# Side chain by side chain: a minibinder for a NadR/Ttd14 AAA domain

The surface this binder covers belongs to a NadR/Ttd14 AAA domain-containing protein from Betaproteobacteria. It includes a loop bearing proline, tyrosine and arginine, a nonpolar patch of helical tryptophan, valine and leucine, and several nearby acidic and basic side chains. The binder has 92 residues in three helices and meets the target mainly through the first and third.

Target sequence: MKRESAPQKIAIVGPESSGKSTLAGRIRERLAGRARVAVVEEYARDYYRDRPYRPTPRDVLAIARGQLEAERCAAPGADLLVCDSTVLTCRIWSEVAFGTVEPELAGLWRPDDYALTLLACPDIPWQPDPLRSHPDGRDELLERYRAALAASLVEWVEIRGEAEARIARAMAAIGELLAPDVA

Starting binder: MSVEELIENYRELHLDLIQLIFELLLGYEKEGEIDLEALAKTRQAFLEAASAANEVFKASRGDPAFSNARIEIHMMLSQSQGLLELLEELAQ

Predicted complex (target, then binder):
Amino acid sequence: MKRESAPQKIAIVGPESSGKSTLAGRIRERLAGRARVAVVEEYARDYYRDRPYRPTPRDVLAIARGQLEAERCAAPGADLLVCDSTVLTCRIWSEVAFGTVEPELAGLWRPDDYALTLLACPDIPWQPDPLRSHPDGRDELLERYRAALAASLVEWVEIRGEAEARIARAMAAIGELLAPDVA
Amino acid sequence: MSVEELIENYRELHLDLIQLIFELLLGYEKEGEIDLEALAKTRQAFLEAASAANEVFKASRGDPAFSNARIEIHMMLSQSQGLLELLEELAQ
């Protein structure tokens, strides 16, 4: 008899251009042969393939629901879901674009559903083309992620530095997650 | 120009940009091809939107009244950049 338990979920959150997708792929590579890993990609990209980018509150809610549906659809057969973005991005977007978060959207962000949250921090000191880099909004967005995680009492791991340091830190945190309790 | 006027200018350029992106994506879905002349126009629209975003960032730097606007502009420009990169890949 085969019995499937729900996979543990890892959230990767953070600003655009913080390397979330790359990190998700690297985690799957490192765990190949050790665990069945599904990567859940950011649903907003699919949502806007055939729509103009003019988000309304209803669009943001639909994207949040689609993101959770993508997580649900990826769960069968997986030991671990690595989620590239979560509903938290939608919550922050709604607040900055509309000044409020609708109750339905606020209820969709359930940080306790994720066994591990990784906050991807951009590597600001090594911007090789400063004329193309605009850290003002990105840095402030990073702080919004920190504030939301702190307010939810969720512990998170900050992922920063060059590519090798980033994957090494993520794998250490995952190793702690997968190890038996020592208590 | 006031910061509010700079933000409104960015929003107008963003709307033009997302319309161009949408038309290219729709054309690709229907015909399997990217109109290269339209793609070049879209690249230019992105650069204009990025320049307008820079003006908002410079004019509003340090002013907490505009923190939400800076974050939203960053998110919108980043999403547009990601879609433009997809269009470039599809055009190969």
């Amino acid at each position: 008899m085969k019995r499937e338990s729900a996979p543990q979920k890892i959230a990767i959150v953070g600003p655009e251009s913080s390397g979330k997708s790359t990190l998700a792929g690297r985690i799957r590579e490192r765990l190949a042969g050790r665990a069945r890993v599904a990567v859940v990609e950011e649903y907003a990209r699919d949502y806007y393939r055939d729509r103009p980018y003019r988000p309304t509150p209803r669009d943001v809610l639909a994207i949040a629901r689609g993101q959770l549906e993508a997580e649900r659809c990826a769960a069968p057969g997986a030991d671990l879901l690595v989620c590239d973005s979560t509903v938290l991005t939608c919550r922050i977007w709604s607040e900055v674009a509309f000044g409020t978060v609708e109750p339905e959207l606020a209820g969709l962000w359930r940080p306790d559903d994720y066994a591990l949250t990784l906050l991807a921090c951009p590597d600001i000191p090594w911007q090789p083309d400063p004329l193309r880099s605009h850290p003002d909004g990105r840095d402030e967005l990073l702080e919004r992620y920190r504030a939301a995680l702190a307010a939810s009492l969720v512990e998170w791991v900050e992922i920063r530095g060059e590519a090798e340091a980033r994957i090494a830190r993520a794998m250490a945190a995952i190793g702690e997650l997968l190890a038996p309790d020592v208590a | 120009m006031s910061v509010e006027e700079l933000i409104e200018n960015y929003r107008e350029l963003h709307l033009d940009l997302i319309q161009l992106i949408f038309e290219l994506l729709l054309g690709y879905e229907k015909e399997g091809e990217i109109d290269l002349e339209a793609l070049a126009k879209t690249r230019q629209a992105f650069l204009e939107a990025a320049s307008a975003a820079n003006e908002v960032f410079k004019a509003s730097r340090g002013d907490p009244a505009f923190s939400n606007a800076r974050i939203e502009i960053h998110m919108m420009l980043s999403q547009s950049q990601g879609l433009l990169e997809l269009l470039e890949e599809l055009a190969q």

Every structure and every shift in binding described here is predicted by computation, not measured. Each mutant is compared with its parent, the best design up to that point.

## The target's loop and helical face

Q: Binder I18, in the first helix, rests against target P52 and Y53. True or false: relative to the parent, I18L is predicted to favor binding.

A: False; it is predicted to disfavor binding, and the parent stays. The mutant cannot be placed reliably on the target. Leucine and isoleucine are the same size, so the difference probably lies in their branching.

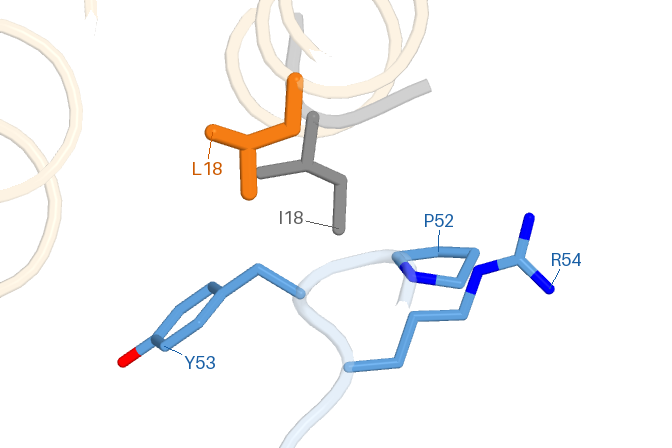
I18L beside target P52, Y53 and R54, with the old side chain gray, the new one orange and target residues blue. These views use one predicted model apiece and draw its polar contacts as dashes; the discussion ignores those that don't recur across predictions.

Q: Binder H14, in the first helix, grazes target Y53, while H74, in the third, lies against target G137 and R138. Do H14W and H74N reduce predicted affinity?

A: Yes, they reduce it greatly in the model, leaving no dependable bound structure. Tryptophan may crowd the loop, or asparagine may leave a gap, but the effects cannot be separated.

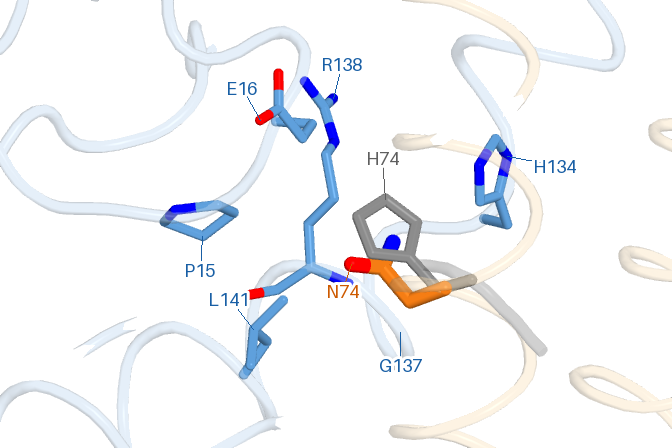
H74N near target E16, H134, G137 and R138.

Q: Binder I71, in the third helix, sits among target V96, E140, L141 and R144. Does I71Q make a better predicted binder?

A: No, a far worse one in the prediction, with an uncertain placement. A polar amide probably suits the space between the target's valine and leucine much less than a branched hydrocarbon does.

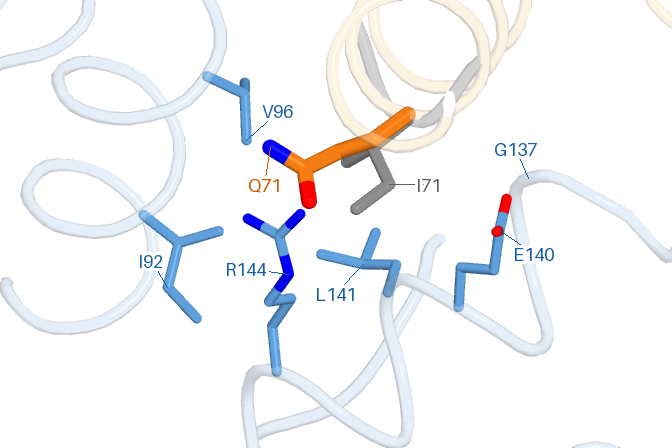
I71Q laid onto the parent's pose, among target V96, E140, L141 and R144.

## Along the binder's helices

Q: In the binder's third helix, E72 contacts target A97 and L86 just reaches target R49. True or false: E72A with L86E is expected to favor binding.

A: True. Predicted binding improves, and this mutant becomes the parent. A72 meets target V96, and E86 forms a salt bridge with target R45. Elsewhere, binder Q79 gains a hydrogen bond to target Y53, while binder F22 loses touch with target D50. Removing a charge near a nonpolar patch and adding one near arginines could both help.

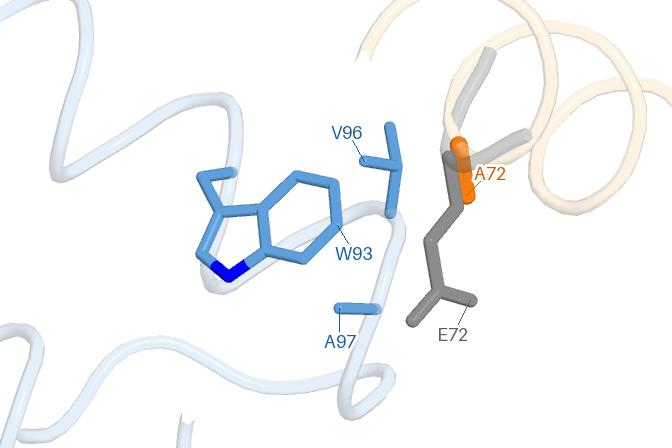
E72A beside target W93, V96 and A97.

Q: Binder F22, in the first helix, leans on target P52 and Y53. N68, in the third, touches target V96 and hydrogen-bonds to target R144. Do F22S and N68Y reduce predicted affinity?

A: Yes, the computed loss is large, and the new contacts are uncertain. Serine gives up a broad nonpolar surface, and tyrosine may be too bulky for asparagine's place. Either could be responsible.

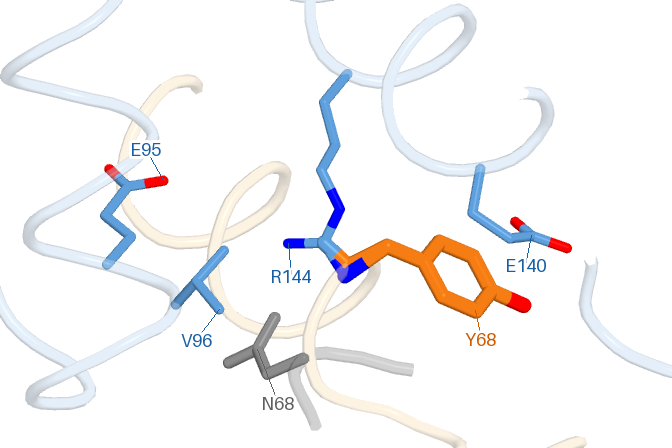
N68Y near target E95, V96, E140 and R144.

Q: Binder F22 contacts target P52 and Y53, and R70, in the third helix, forms a salt bridge with target E140. Do F22Q and R70Y make a better predicted binder?

A: No, a much worse one is predicted, without a trustworthy pose. Losing the ring at 22 is again a suspect, but so is losing the positive charge at 70.

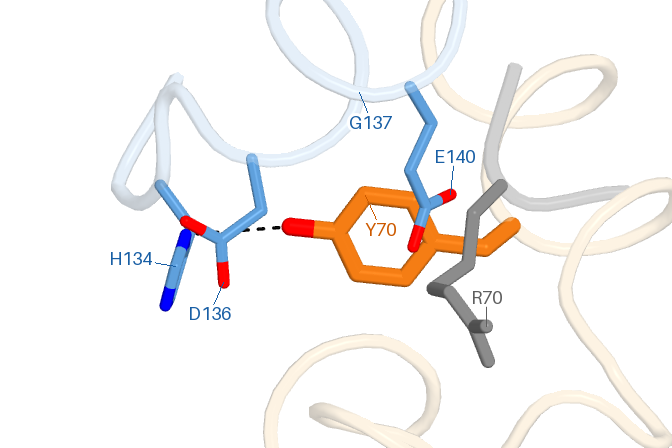
R70Y near target H134, D136, G137 and E140.

Q: Binder E29, late in the first helix, brushes target R49. True or false: E29W is predicted to favor binding.

A: False; it is predicted to disfavor binding strongly, and no clear arrangement emerges. So light a contact does not explain so large a loss. Perhaps the acid attracts the target's arginines from a distance, or tryptophan lacks room.

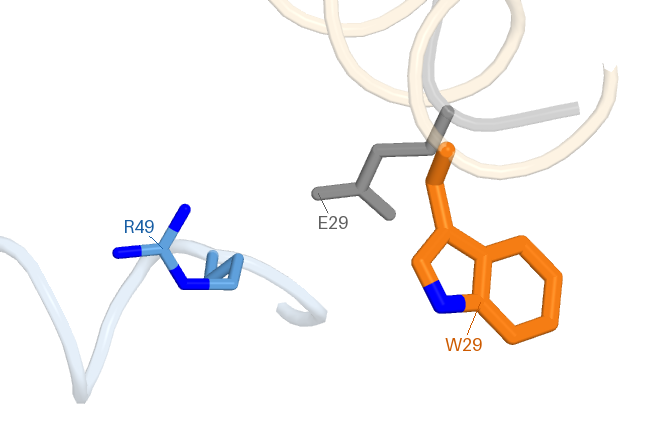
E29W beside target R49.

Q: Binder L47, in the second helix, touches target P130, and S78, in the third, touches target E16. Do L47I and S78N reduce predicted affinity?

A: Yes, modelled affinity falls sharply, and the binder's position becomes doubtful. Isoleucine branches close to the backbone and may sit less comfortably in the helix, or asparagine may fit poorly. The contacts do not settle it.

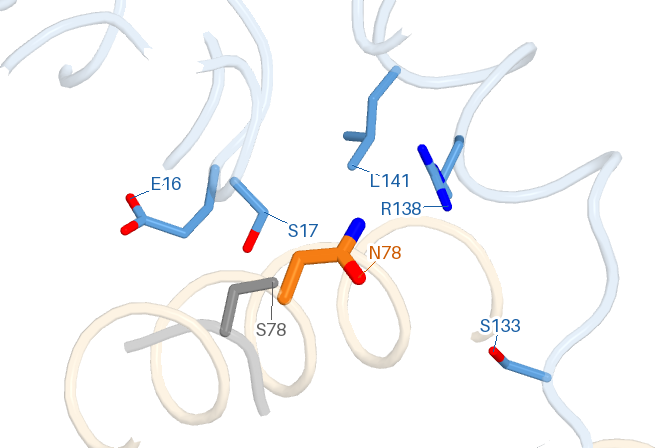
S78N near target E16, S17, S133 and R138.

## Around the target's Y53, R54 and W93

Q: Binder L15, in the first helix, lies against target R54, while N68 touches target V96 and hydrogen-bonds to target R144. Do L15V and N68S make a better predicted binder?

A: No, the prediction is worse. V15 and S68 keep the same partners, including the hydrogen bond, and binder F22 regains target D50. The contacts leave the decline unexplained, though shorter side chains may fit less snugly.

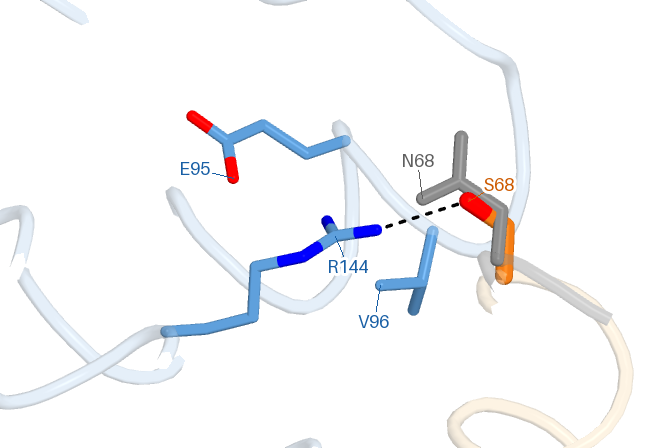
N68S beside target E95, V96 and R144.

Q: Binder F46, in the second helix, contacts target L131, and M75, in the third, nestles against target W93 and L141. True or false: F46I with M75Y is expected to favor binding.

A: False; predicted binding is far weaker, with no reliable picture of the complex. A rigid tyrosine may not fit where methionine can bend, although the lost ring at 46 could also matter.

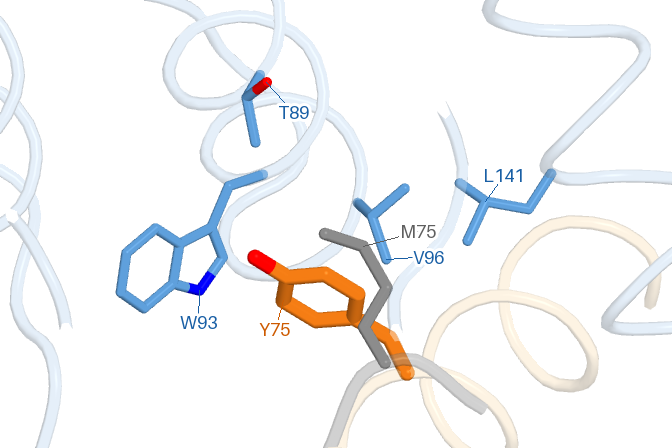
M75Y among target T89, W93, V96 and L141.

Q: Binder L15 rests on target R54. Does L15N alone reduce predicted affinity?

A: No, it raises it in the model, and this mutant becomes the parent. N15 stays against target R54 and adds a backbone hydrogen bond with it, while binder F22 regains target D50. A small polar residue seems to suit this part of the loop, though the bond does not appear in every model containing N15.

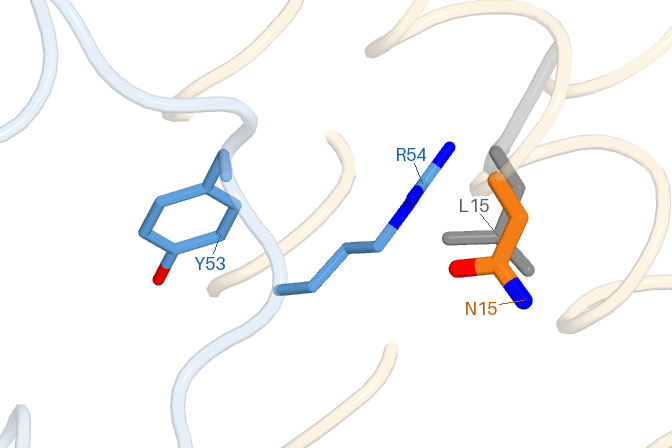
L15N beside target Y53 and R54.

Q: Binder I18 contacts target P52 and Y53, and Q79, in the third helix, also lies against that tyrosine. Do I18A and Q79F make a better predicted binder?

A: Yes, a far better one by prediction, and both changes pass into the parent. A18 keeps both loop contacts, while F79 reaches target A44, R45, Y48 and Y53. Binder L25 picks up target R49 and binder I71 picks up target R144, while binder N54 loses target H134.

The new ring probably fills a tyrosine-lined space better than glutamine does. Alanine may give the loop room that leucine at 18 does not, but neither change is tested alone.

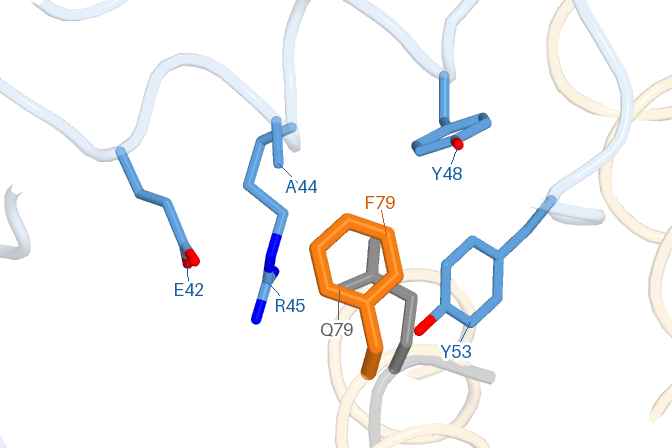
Q79F among target E42, A44, R45, Y48 and Y53.

## The loops on either side of the target's site

Q: Binder L47 now contacts target L131. True or false: L47A is predicted to favor binding.

A: False; predicted binding is essentially unaffected, so the parent stays. A47 only skims target L131, suggesting that this contact contributes little. Simply losing leucine is therefore an unlikely explanation for the result of L47I with S78N.

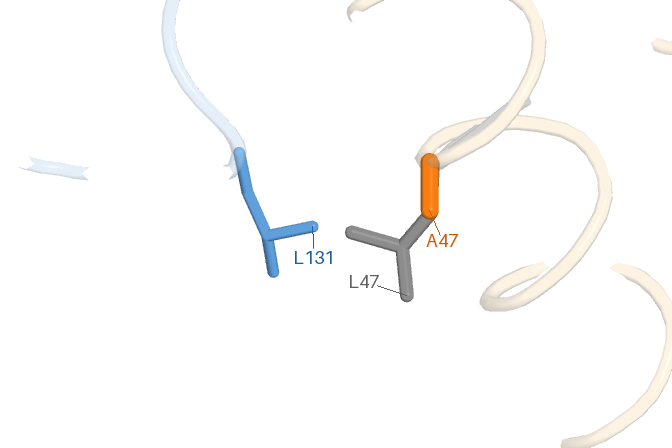
L47A beside target L131.

Q: Binder R61, in the loop before the third helix, forms a salt bridge with target D136. Does R61H reduce predicted affinity?

A: No, computed affinity stays about level, and R61 is retained. H61 touches target D136 and hydrogen-bonds to it. Binder M75 gains target I92, binder Q81 gains a hydrogen bond to target R132, and binder F57 loses target D136. The gains plausibly offset the losses.

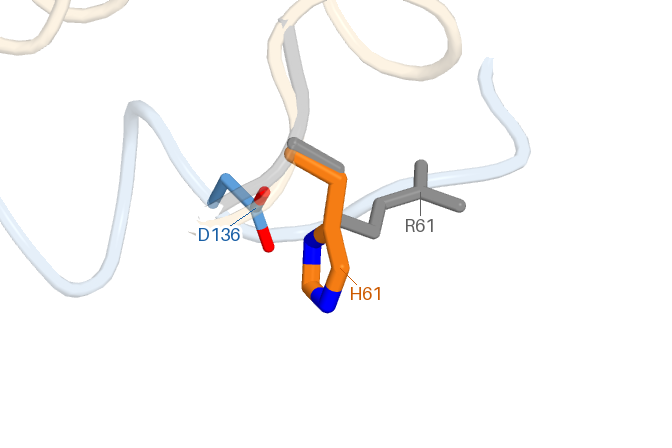
R61H beside target D136.

Q: In the binder's third helix, S78 contacts target E16 and Q81 lightly meets target R132. Do S78Y and Q81E make a better predicted binder?

A: No, the prediction is hardly different, and neither is kept. Y78 contacts target E16 and S17, and E81 forms a salt bridge with target R132, while binder F57 loses target D136. The new contacts may only repay the cost of stripping water from polar groups. Since tyrosine is accommodated here, size alone seems an unlikely problem for asparagine at 78.

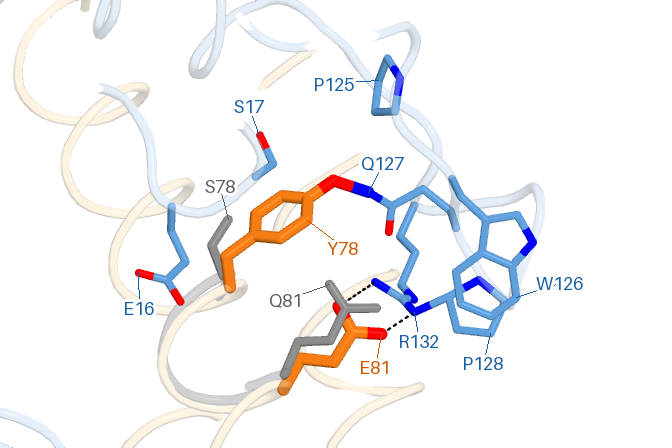
S78Y and Q81E with target residues including E16, S17 and R132.

Q: Binder L26, in the first helix, has no lasting contact with the target. True or false: L26K is expected to favor binding.

A: False; modelled binding is much the same, and the parent stands. K26 finds no steady partner either, which probably explains the tolerance. Binder I71 loses contact with target R144 at no evident cost.

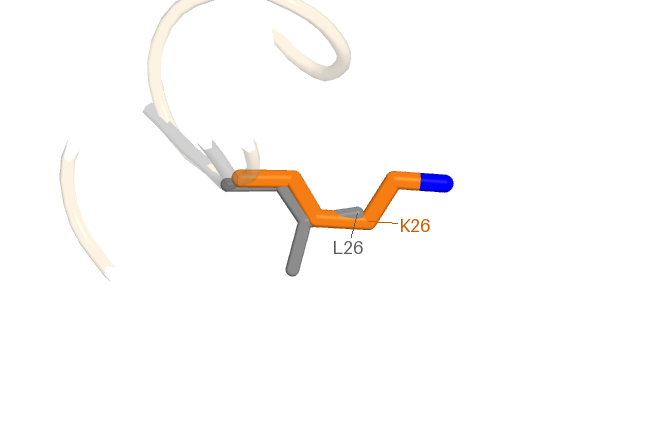
L26K, with no target residue close enough to be drawn.

Q: Binder N15 lies against target R54, and F57, in the second helix, against target D136. Do N15S and F57A reduce predicted affinity?

A: No, they leave it roughly as is in the model, and are not carried forward. S15 hydrogen-bonds to target R54, including through the backbone, and A57 touches target H134. Binder H14 loses its hydrogen bond to the backbone of target Y53, and binder A18 loses target P52. Serine may stand in for asparagine, and the ring at 57 may be dispensable, though opposing effects could cancel.

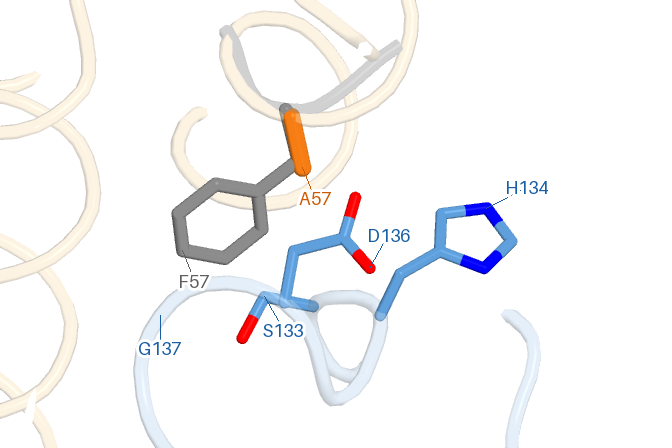
F57A near target S133, H134, D136 and G137.

Q: Binder F22 covers target D50, R51 and P52, while F79 contacts target A44, R45, Y48 and Y53. Do F22M and F79L make a better predicted binder?

A: No, a worse one is predicted. M22 keeps the same partners and binder L26 gains target D50, but L79 no longer reaches target A44. Both replacements are nonpolar, so the size or flatness of a ring probably matters at one or both positions.

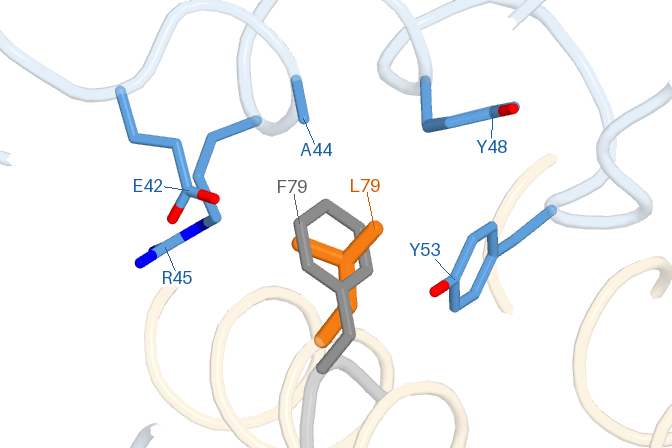
F79L among target E42, A44, R45, Y48 and Y53.

## The whole interface

The best design overall carries L15N, I18A, E72A, Q79F and L86E. It is predicted to bind far better than the start, and its interface is modelled with confidence.

Final binder: MSVEELIENYRELHNDLAQLIFELLLGYEKEGEIDLEALAKTRQAFLEAASAANEVFKASRGDPAFSNARIAIHMMLSFSQGLLEELEELAQ

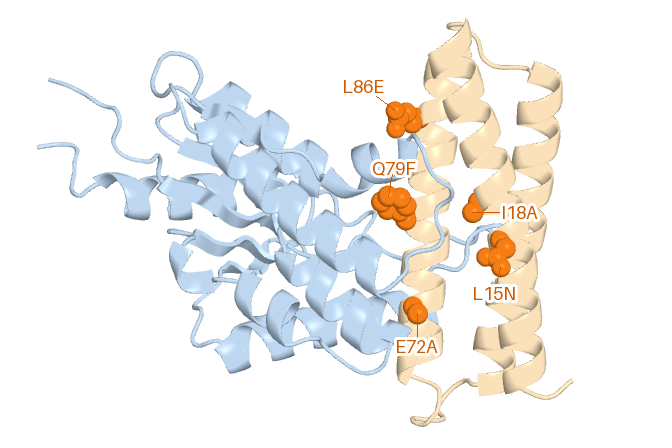
The final complex, with the target pale blue, the binder pale orange and side chains that differ from the start as orange spheres.

On the binder's third helix, the predictions favor a nonpolar core: I71, A72 and M75 against the patch formed by target W93, V96 and L141, and aromatic F79 beside target Y48 and Y53. Of these, only position 71 is tested alone. Around that core, binder S67, N68 and R70 supply polar partners for target E140 and R144, and binder H74 covers target G137 and R138. Acidic binder E86 pairs with a target arginine, R45 when introduced and R49 in the final model.

On the first helix, they favor a small polar residue at 15 beside target R54, alanine at 18 in company with F79, and phenylalanine at 22 across target D50 to P52. Binder positions 26, 47, 57, 61, 78 and 81 each tolerate a change, some only tested in pairs, without predicted gain.

The predictions argue against a polar amide at binder position 71, leucine at 18 and tryptophan in place of E29. Less directly, the paired changes warn against giving up the rings at 22 and 79 or putting tyrosine at 68, 70 or 75.